A lysine on one helix of the target, a DUF3168 domain-containing protein from Jeotgalibacillus proteolyticus, sat in the middle of the site engaged by this nanobody. All structures and binding effects below are predictions from modelled interfaces, not measurements.

Target sequence: MIKLRSHINSLLKTFNPRVYYQTRSASAAFPYIIYSFLPSFTEEELEVLPLDIDIWDNKTDTTEIEELASQLWKDLRQYHHIDKDMQFVIYRQSRMPELDEAETGLRRRKLTFHIRYFDRTI

Starting nanobody: QVQLQESGGGLVQPGGSLRLSCAASGSISDIQAMGWYRQVPGKERELVATINNDGFELFADSARGRFTISRGNAKNTVYLQMNNLKPEDTAVYYCWSTDDSDYGEETWGQGTQVTVSS

This is the structural model for those sequences.
């Protein structure tokens, strides 16, 4: 899991410099990406790990985060990684284009992917 | 700290090519990704191309198919090969790097001007 998290962090940093696991730093600049894993499950005897990606911004013009979300949606599709420890493929699951928070003025775009994961050390 | 030094900008005719280079120094073992952004006066910086330590390459749609990105053998240098240049590619090109910190630390070069004009 730590190796998978490290790879996902490195991958997401090609899209945006501010990438956080689960929670942002108190001084995080906008826009930023938060990613997290949900509990894994088995589908057709393969481990599936849901990946949630949230993009946050504070600008009323949402063009930047919409373009970022579109880039992630397009370029993470069927991303494949293999090394001696693990193999995984990322599949698109869903996106929610408008999750803005009126009281805070924050703008949010949420993407969900499934990681089909194989631990090669077992 | 990381320091970035760009080179290779200049004036070129439409359809021409340029190769940008960026050398990193300092705490280079902390670098997780490097790449290039560009800025036209009056607009925000925009991503052109990035590459991470695993070799994953990301391109803006405007660069896809015309530009290539690569890293040098020591992984402290990044190159941007720009082919079939168009007037809309005119901008200041900035080398960029980021590390594995939770704060999203990033470093920028000073910029190199690319001008595509007849």
């Amino acid at each position: 899991m730590i190796k998978l998290r490290s790879h996902i962090n490195s991958l997401l940093k090609t899209f945006n410099p501010r990438v956080y696991y689960q929670t942002r730093s108190a001084s995080a600049a906008f826009p930023y990406i938060i990613y997290s894993f949900l509990p894994s499950f088995t589908e057709e005897e393969l481990e599936v790990l849901p990946l949630d990606i949230d993009i946050w911004d504070n600008k009323t013009d949402t063009t930047e985060i919409e373009e970022l979300a579109s880039q992630l949606w397009k370029d993470l599709r069927q991303y494949h990684h293999i090394d001696k420890d693990m193999q995984f493929v990322i599949y698109r699951q869903s996106r929610m284009p408008e999750l803005d928070e009126a009281e805070t003025g924050l703008r949010r775009r949420k993407l969900t992917f499934h990681i089909r994961y194989f631990d090669r050390t077992i | 700290q990381v320091q970035l030094q760009e080179s290779g900008g200049g004036l070129v005719q439409p359809g021409g090519s340029l190769r940008l280079s960026c050398a990193a120094s300092g705490s280079i073992s902390d670098i997780q990704a490097m790449g290039w952004y560009r800025q036209v006066p009056g607009k925000e910086r925009e991503l052109v191309a990035t590459i991470n330590n695993d070799g994953f390459e990301l391109f803006a749609d405007s660069a896809r198919g015309r530009f290539t990105i690569s890293r040098g053998n020591a992984k402290n240098t990044v190159y941007l090969q720009m082919n079939n240049l168009k007037p809309e590619d005119t901008a200041v090109y900035y080398c960029w790097s980021t590390d594995d910190s939770d704060y999203g630390e990033e470093t920028w070069g000073q910029g190199t001007q690319v001008t595509v004009s007849s």

Numbering is sequential along each chain, not by an antibody scheme. The nanobody's CDR3 met that lysine, K13, and reached toward target Y20, while CDR2 covered target S10, T14 and F15. Each step made substitutions in the nanobody and was compared with the reference, the best design up to then.

## Step 1: T98S/D102G/Y103H

In CDR3, T98 rested on target K13, D102 grazed V19, Y20 and S25, and Y103 touched S25 while its backbone bonded to Y20. The variant was expected to reduce affinity and was dropped. It could not be placed reliably, so the cause remained unclear.

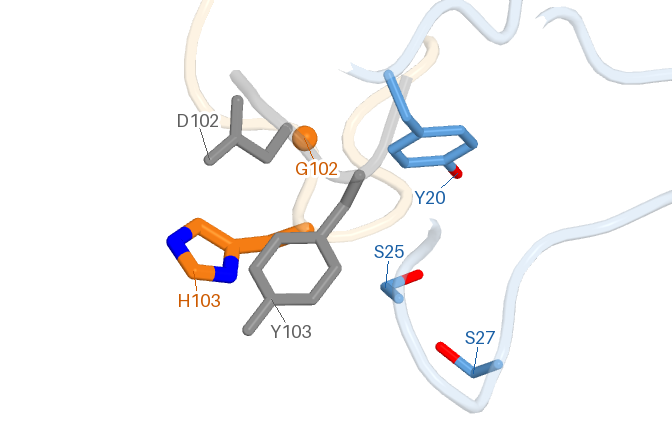
D102G and Y103H near target Y20, S25 and S27, with old side chains gray, new ones orange and target residues blue. These views use one predicted model apiece and draw its polar contacts as dashes; only those that persist from model to model count as bonds in the text.

## Step 2: A33V/T98V

A33 in CDR1 scarcely reached target K13, against which T98 lay. The pair was expected to enhance affinity greatly and became the reference. V33 contacted target K13 and T14, V98 contacted K13 and P17, and nanobody Q32 gained a hydrogen bond to K13. The valines probably fitted better around the lysine's nonpolar stem, though their contributions were not separated.

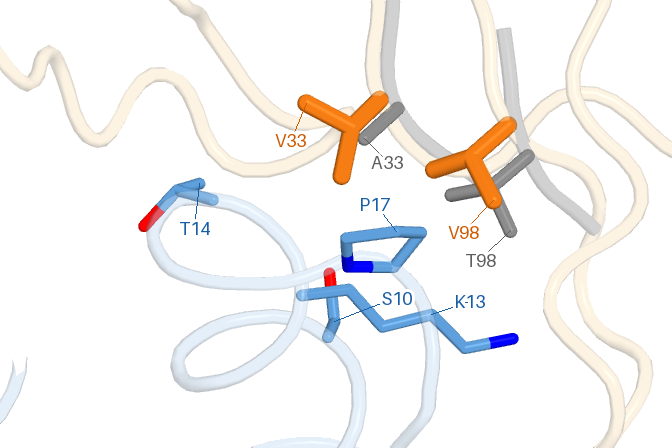
T98V and A33V with target S10, K13, T14 and P17.

## Step 3: Q32D/D100W

Q32 hydrogen-bonded to target N9 and K13 and leaned on S10; D100 in CDR3 only brushed K13. A large loss of affinity was predicted, and the reference stood. No dependable pose emerged. Aspartate may have been too short to replace glutamine, or tryptophan too bulky.

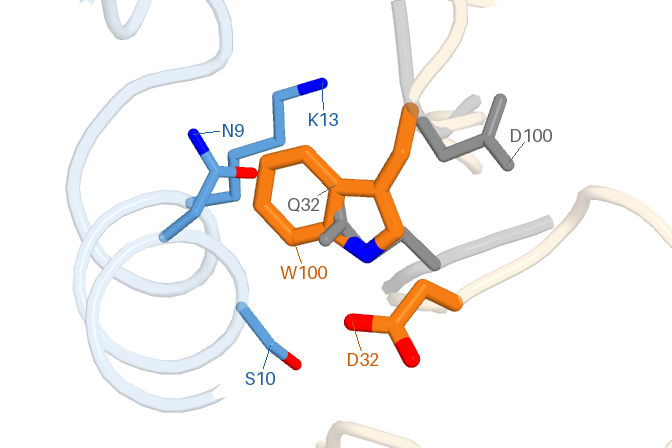
Q32D and D100W, laid onto the reference pose, with target N9, S10 and K13.

## Step 4: Y103D

Y103 now made only glancing contact with target P17, R18 and Y20. Aspartate was expected to enhance affinity and was carried forward. It hydrogen-bonded to target Y20, S25 and S27, whose hydroxyls probably suited a compact carboxylate better than a loosely placed ring.

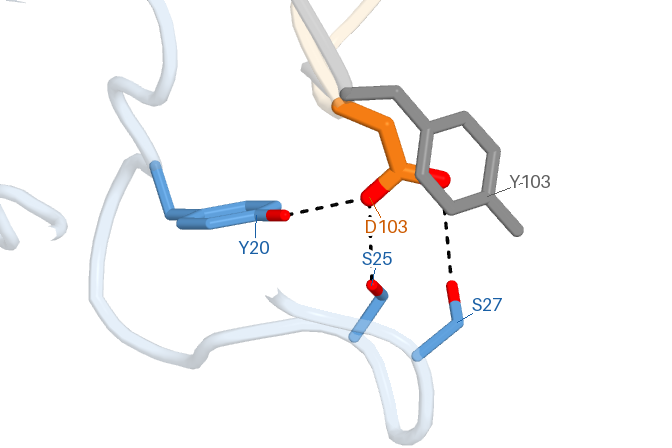
Y103D with target Y20, S25 and S27.

## Step 5: D54Y

D54 in CDR2 lay against target H7. Predicted affinity fell with tyrosine, which was not kept. The ring touched both H7 and S10, but nanobody T50 left target T14, D103 lost S27, and E106 lost its salt bridge to R18. These losses may have outweighed the local gain.

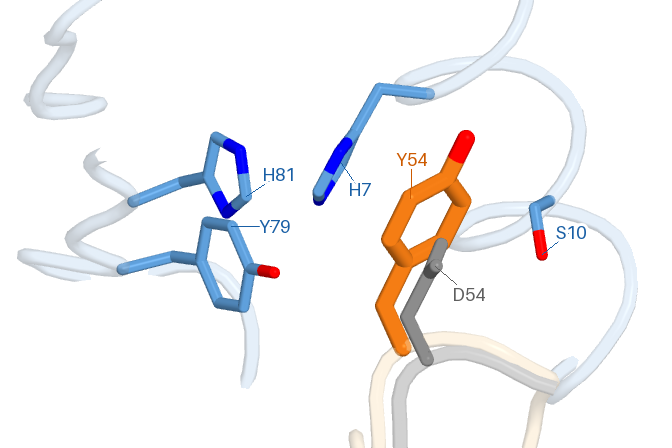
D54Y with target H7, S10, Y79 and H81.

## Step 6: F56S/L58Q/S101M

F56 nestled among target L11, T14, F15 and Y79, L58 lay across T14, F15, Q71 and D75, and the S101 backbone bonded to K13. This set was expected to reduce affinity sharply and was discarded. Its placement was uncertain. Stripping an aromatic ring from a largely hydrophobic patch was a plausible cause, but was not tested alone.

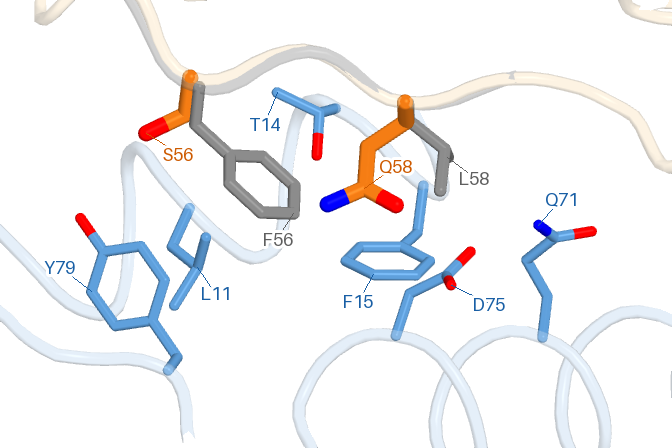
L58Q and F56S, laid onto the reference pose, with target L11, T14, F15, Q71, D75 and Y79.

## Step 7: L58R/E106Q

L58 bridged the target's T14/F15 patch and polar Q71 and D75, while E106 in CDR3 touched P17 and paired with R18. Affinity was expected to stay about level, so the reference remained. R58 kept the nonpolar contacts, hydrogen-bonded to Q71 and the T14 backbone, and formed a salt bridge with D75. Possibly offsetting this, Q106 lacked the R18 pairing, and nanobody T50 and F59 lost their holds on T14 and Q71, respectively.

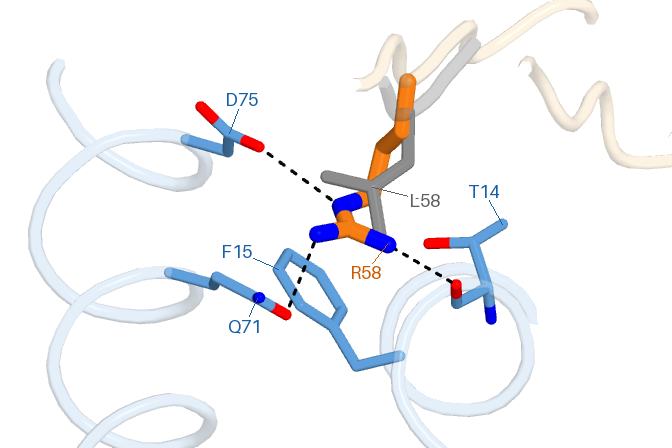
L58R with target T14, F15, Q71 and D75.

## Step 8: N53D

N53 in CDR2 had no stable partner on the target. Aspartate left predicted affinity essentially unchanged and was not adopted. It hydrogen-bonded to target S10, but nanobody D103 lost its bond to S27, perhaps an even trade.

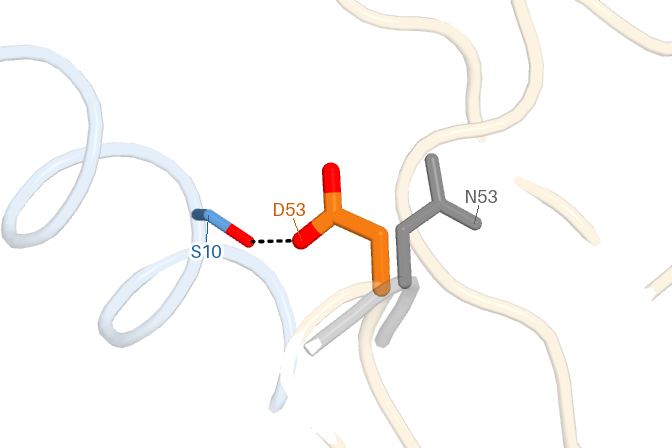
N53D with target S10.

## Step 9: L58D/D103T/E106Y

L58 covered target T14 and F15 beside D75, D103 bonded to Y20, S25 and S27, and E106 paired with R18. The variant was expected to reduce affinity severely and was set aside. No trustworthy pose was found. A carboxylate near target D75 could have been repelled, and both CDR3 charges had also been removed.

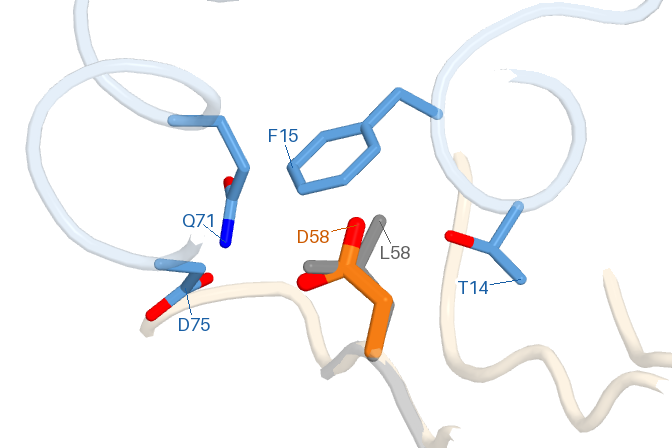
L58D, laid onto the reference pose, with target T14, F15, Q71 and D75.

## Step 10: D30S/V33A/D103Y

D30 in CDR1 had no lasting target contact, V33 sat against K13 and T14, and D103 held the hydroxyl cluster around Y20. Predicted affinity dropped steeply, and the reference was retained. The pose shifted: A33 only skimmed T14, and Y103 bonded through its backbone to target N9 and K13. Undoing two earlier substitutions probably mattered more than S30, which still had no partner.

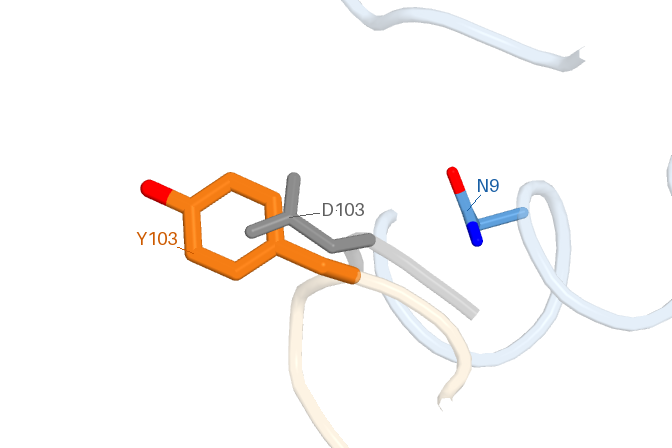
D103Y with target N9, the old binder laid onto the new pose.

## Step 11: L58R/D100N

L58 adjoined target T14, F15, Q71 and D75, and D100 lay at the fringe of K13. No appreciable change in affinity was expected, and neither substitution was kept. N100 stayed peripheral. R58 repeated its step 7 bonds, again at the expense of nanobody T50 and F59 contacts, suggesting that it largely exchanged one set of interactions for another.

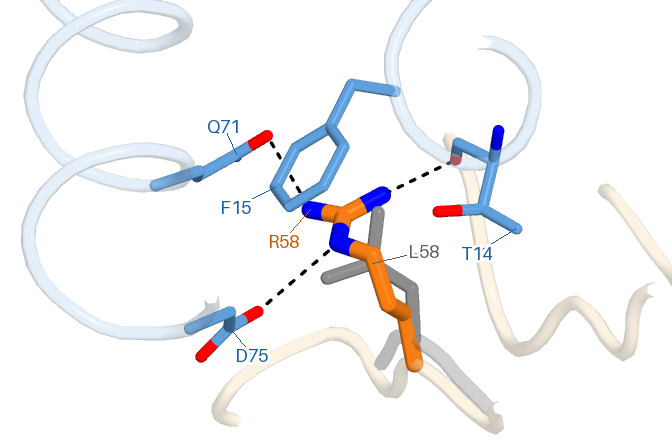
L58R with target T14, F15, Q71 and D75.

## Step 12: D54Y/E106Q

D54 touched target H7, and E106 engaged P17 and R18. Together the substitutions were expected to reduce affinity greatly, leaving the reference in place. Y54 reached H7 and S10, but Q106 kept only P17, and nanobody T50 and L58 both slipped off target T14. The loss exceeded that of D54Y alone, so E106Q apparently carried a cost in this setting.

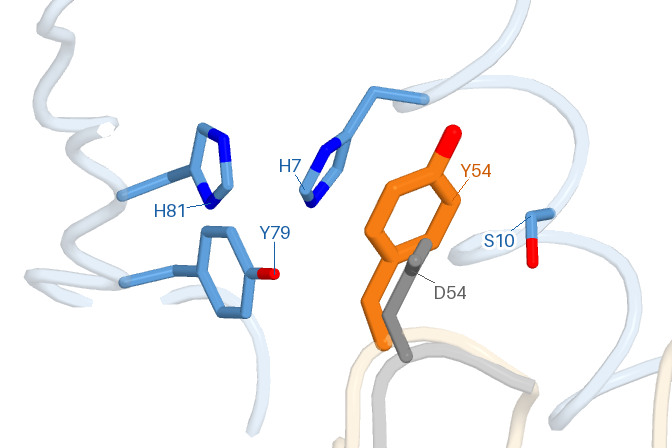
D54Y with target H7, S10, Y79 and H81.

## Step 13: F59I/D100G/D102N

The F59 backbone in CDR2 bonded to target Q71, D100 grazed K13, and D102 lay against Y20. Lower affinity was predicted, and the variant was dropped. I59 preserved the bond and N102 added a backbone bond to target V19, but nanobody Q32 let go of K13 and D103 of S27. Glycine may have loosened CDR3, though no substitution was isolated.

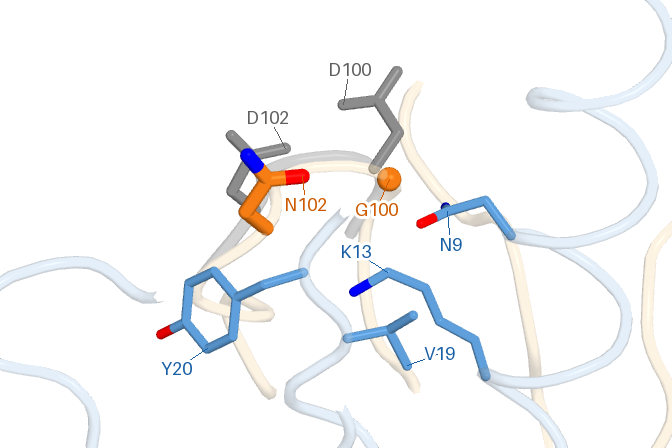
D102N and D100G with target N9, K13, V19 and Y20.

## Step 14: N53D/D54Y/L58R

In CDR2, N53 lacked a steady contact, D54 met target H7, and L58 spanned T14, F15, Q71 and D75. The combination was expected to enhance affinity and became the reference. D53 bonded to target S10, Y54 lay over H7 and S10, R58 bonded to T14, Q71 and D75, and nanobody F56 gained contact with D75.

None had helped in earlier steps, so the benefit seemed to depend on combining them. Perhaps D53 and R58 steadied the loop enough to accommodate the tyrosine.

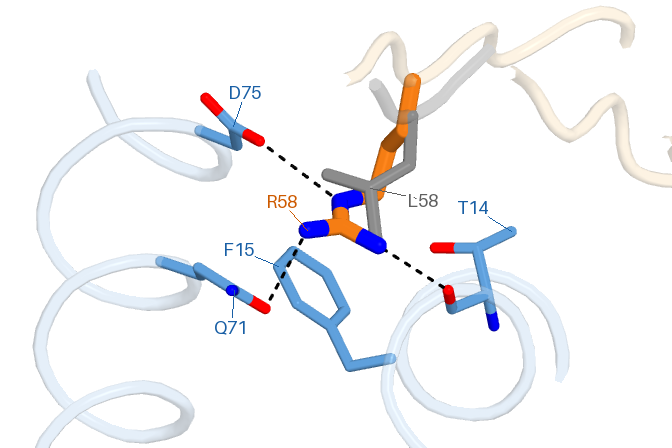
L58R with target T14, F15, Q71 and D75.

## Step 15: E106G

E106 now rested on target P17 without the R18 salt bridge. Glycine was expected to reduce affinity and was rejected. It made no stable contact, and nanobody Q32 moved from target K13 to S6. The side chain at 106 probably helped to position the wider interface.

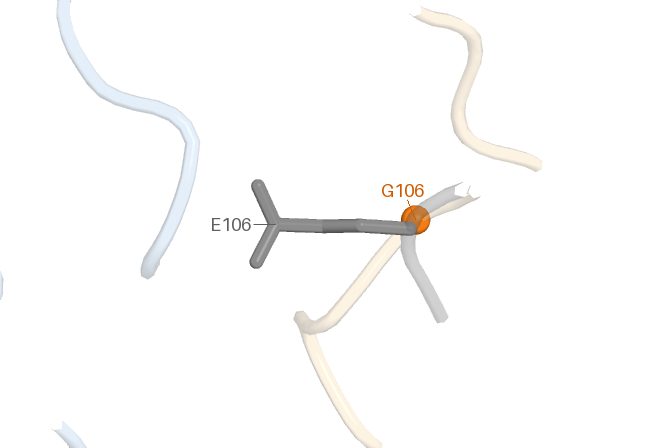
E106G, with the old binder laid onto the new pose and no target residue close enough to draw.

## Step 16: V33A/R58M/D103Y

V33 contacted target K13 and T14, R58 reached from T14 to D75, and D103 bonded to Y20 and S25. A major fall in affinity was predicted, and the reference held. The nanobody adopted a different pose, with M58 against target Q87, F88 and V89, A33 near I82, and Y103 unengaged. Removing three anchors together probably left too little to specify the original site.

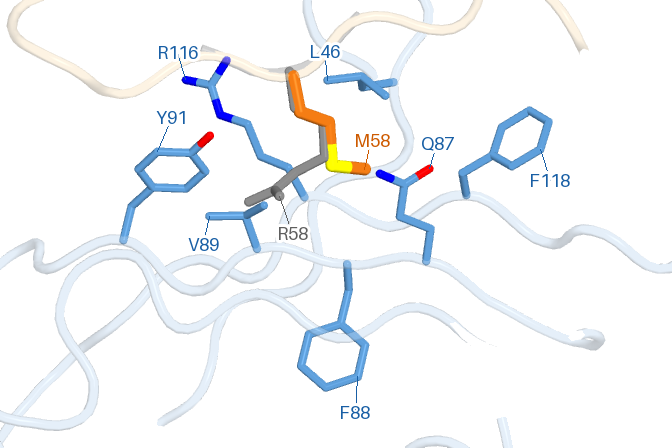
R58M with target residues including Q87, F88 and V89, the old binder laid onto the new pose.

## Step 17: D53N/Y54R

D53 bonded to target S10, and Y54 covered H7 and S10. This pair was expected to reduce affinity and was not retained. N53 still bonded to S10, while R54 touched H7 and bonded to S6. Nanobody F56 lost target D75 and V98 lost K13, suggesting a poorer overall fit.

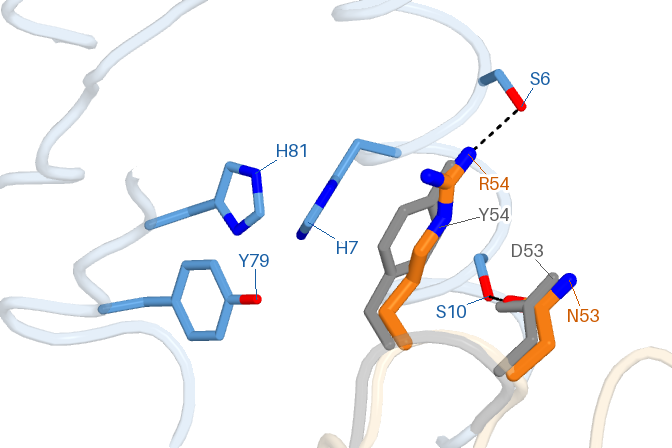
Y54R and D53N with target S6, H7, S10, Y79 and H81.

## Step 18: N52K/Y54T/E106D

N52 in CDR2 bonded to the side chain and backbone of target S10 and touched T14; Y54 lay over H7 and S10, and E106 on P17. The expected reduction in affinity was large, and the variant was discarded. In a shifted pose, K52 stretched along target H7, S10 and L11, T54 and D106 made only marginal contacts, and nanobody Q32 and V33 left K13. The long lysine may have displaced CDR2, with the shorter replacements offering little support.

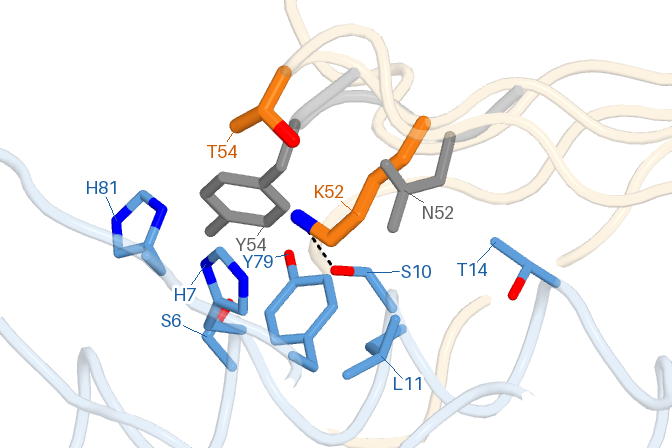
N52K and Y54T with target residues including H7, S10, L11 and T14.

## What the target wants

The best design was that of step 14, carrying A33V/N53D/D54Y/L58R/T98V/Y103D. Its interface was modelled confidently, and it was expected to enhance affinity greatly over the start.

Final nanobody: QVQLQESGGGLVQPGGSLRLSCAASGSISDIQVMGWYRQVPGKERELVATINDYGFERFADSARGRFTISRGNAKNTVYLQMNNLKPEDTAVYYCWSVDDSDDGEETWGQGTQVTVSS

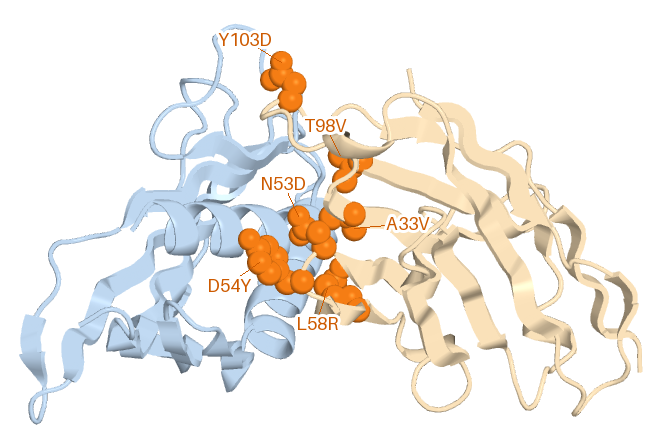
The final complex, with the target pale blue, the nanobody pale orange and side chains that differ from the start as orange spheres.

The predictions favored enclosing target K13 with small branched hydrophobic residues at nanobody positions 33 and 98, alongside hydrogen bonds from Q32 and the backbone of D99 and S101. They favored aspartate at 103, facing the hydroxyls of target Y20 and S25, and a side chain at 106 long enough to rest on P17.

In CDR2, the preferred design kept N52 bonded to target S10 and aromatic F56 in the L11/T14/F15/Y79 patch. Position 58 accepted leucine or arginine, both offering a nonpolar surface to T14 and F15, with arginine also reaching Q71 and D75. Tyrosine at 54 was favored only in company with D53 and R58.

The predictions argued against Y54 without those partners, glycine at 106 and a return to tyrosine at 103. Less certainly, since these came only in combinations, they disfavored shrinking positions 33 or 56, lysine at 52, and an acid at 58 beside target D75.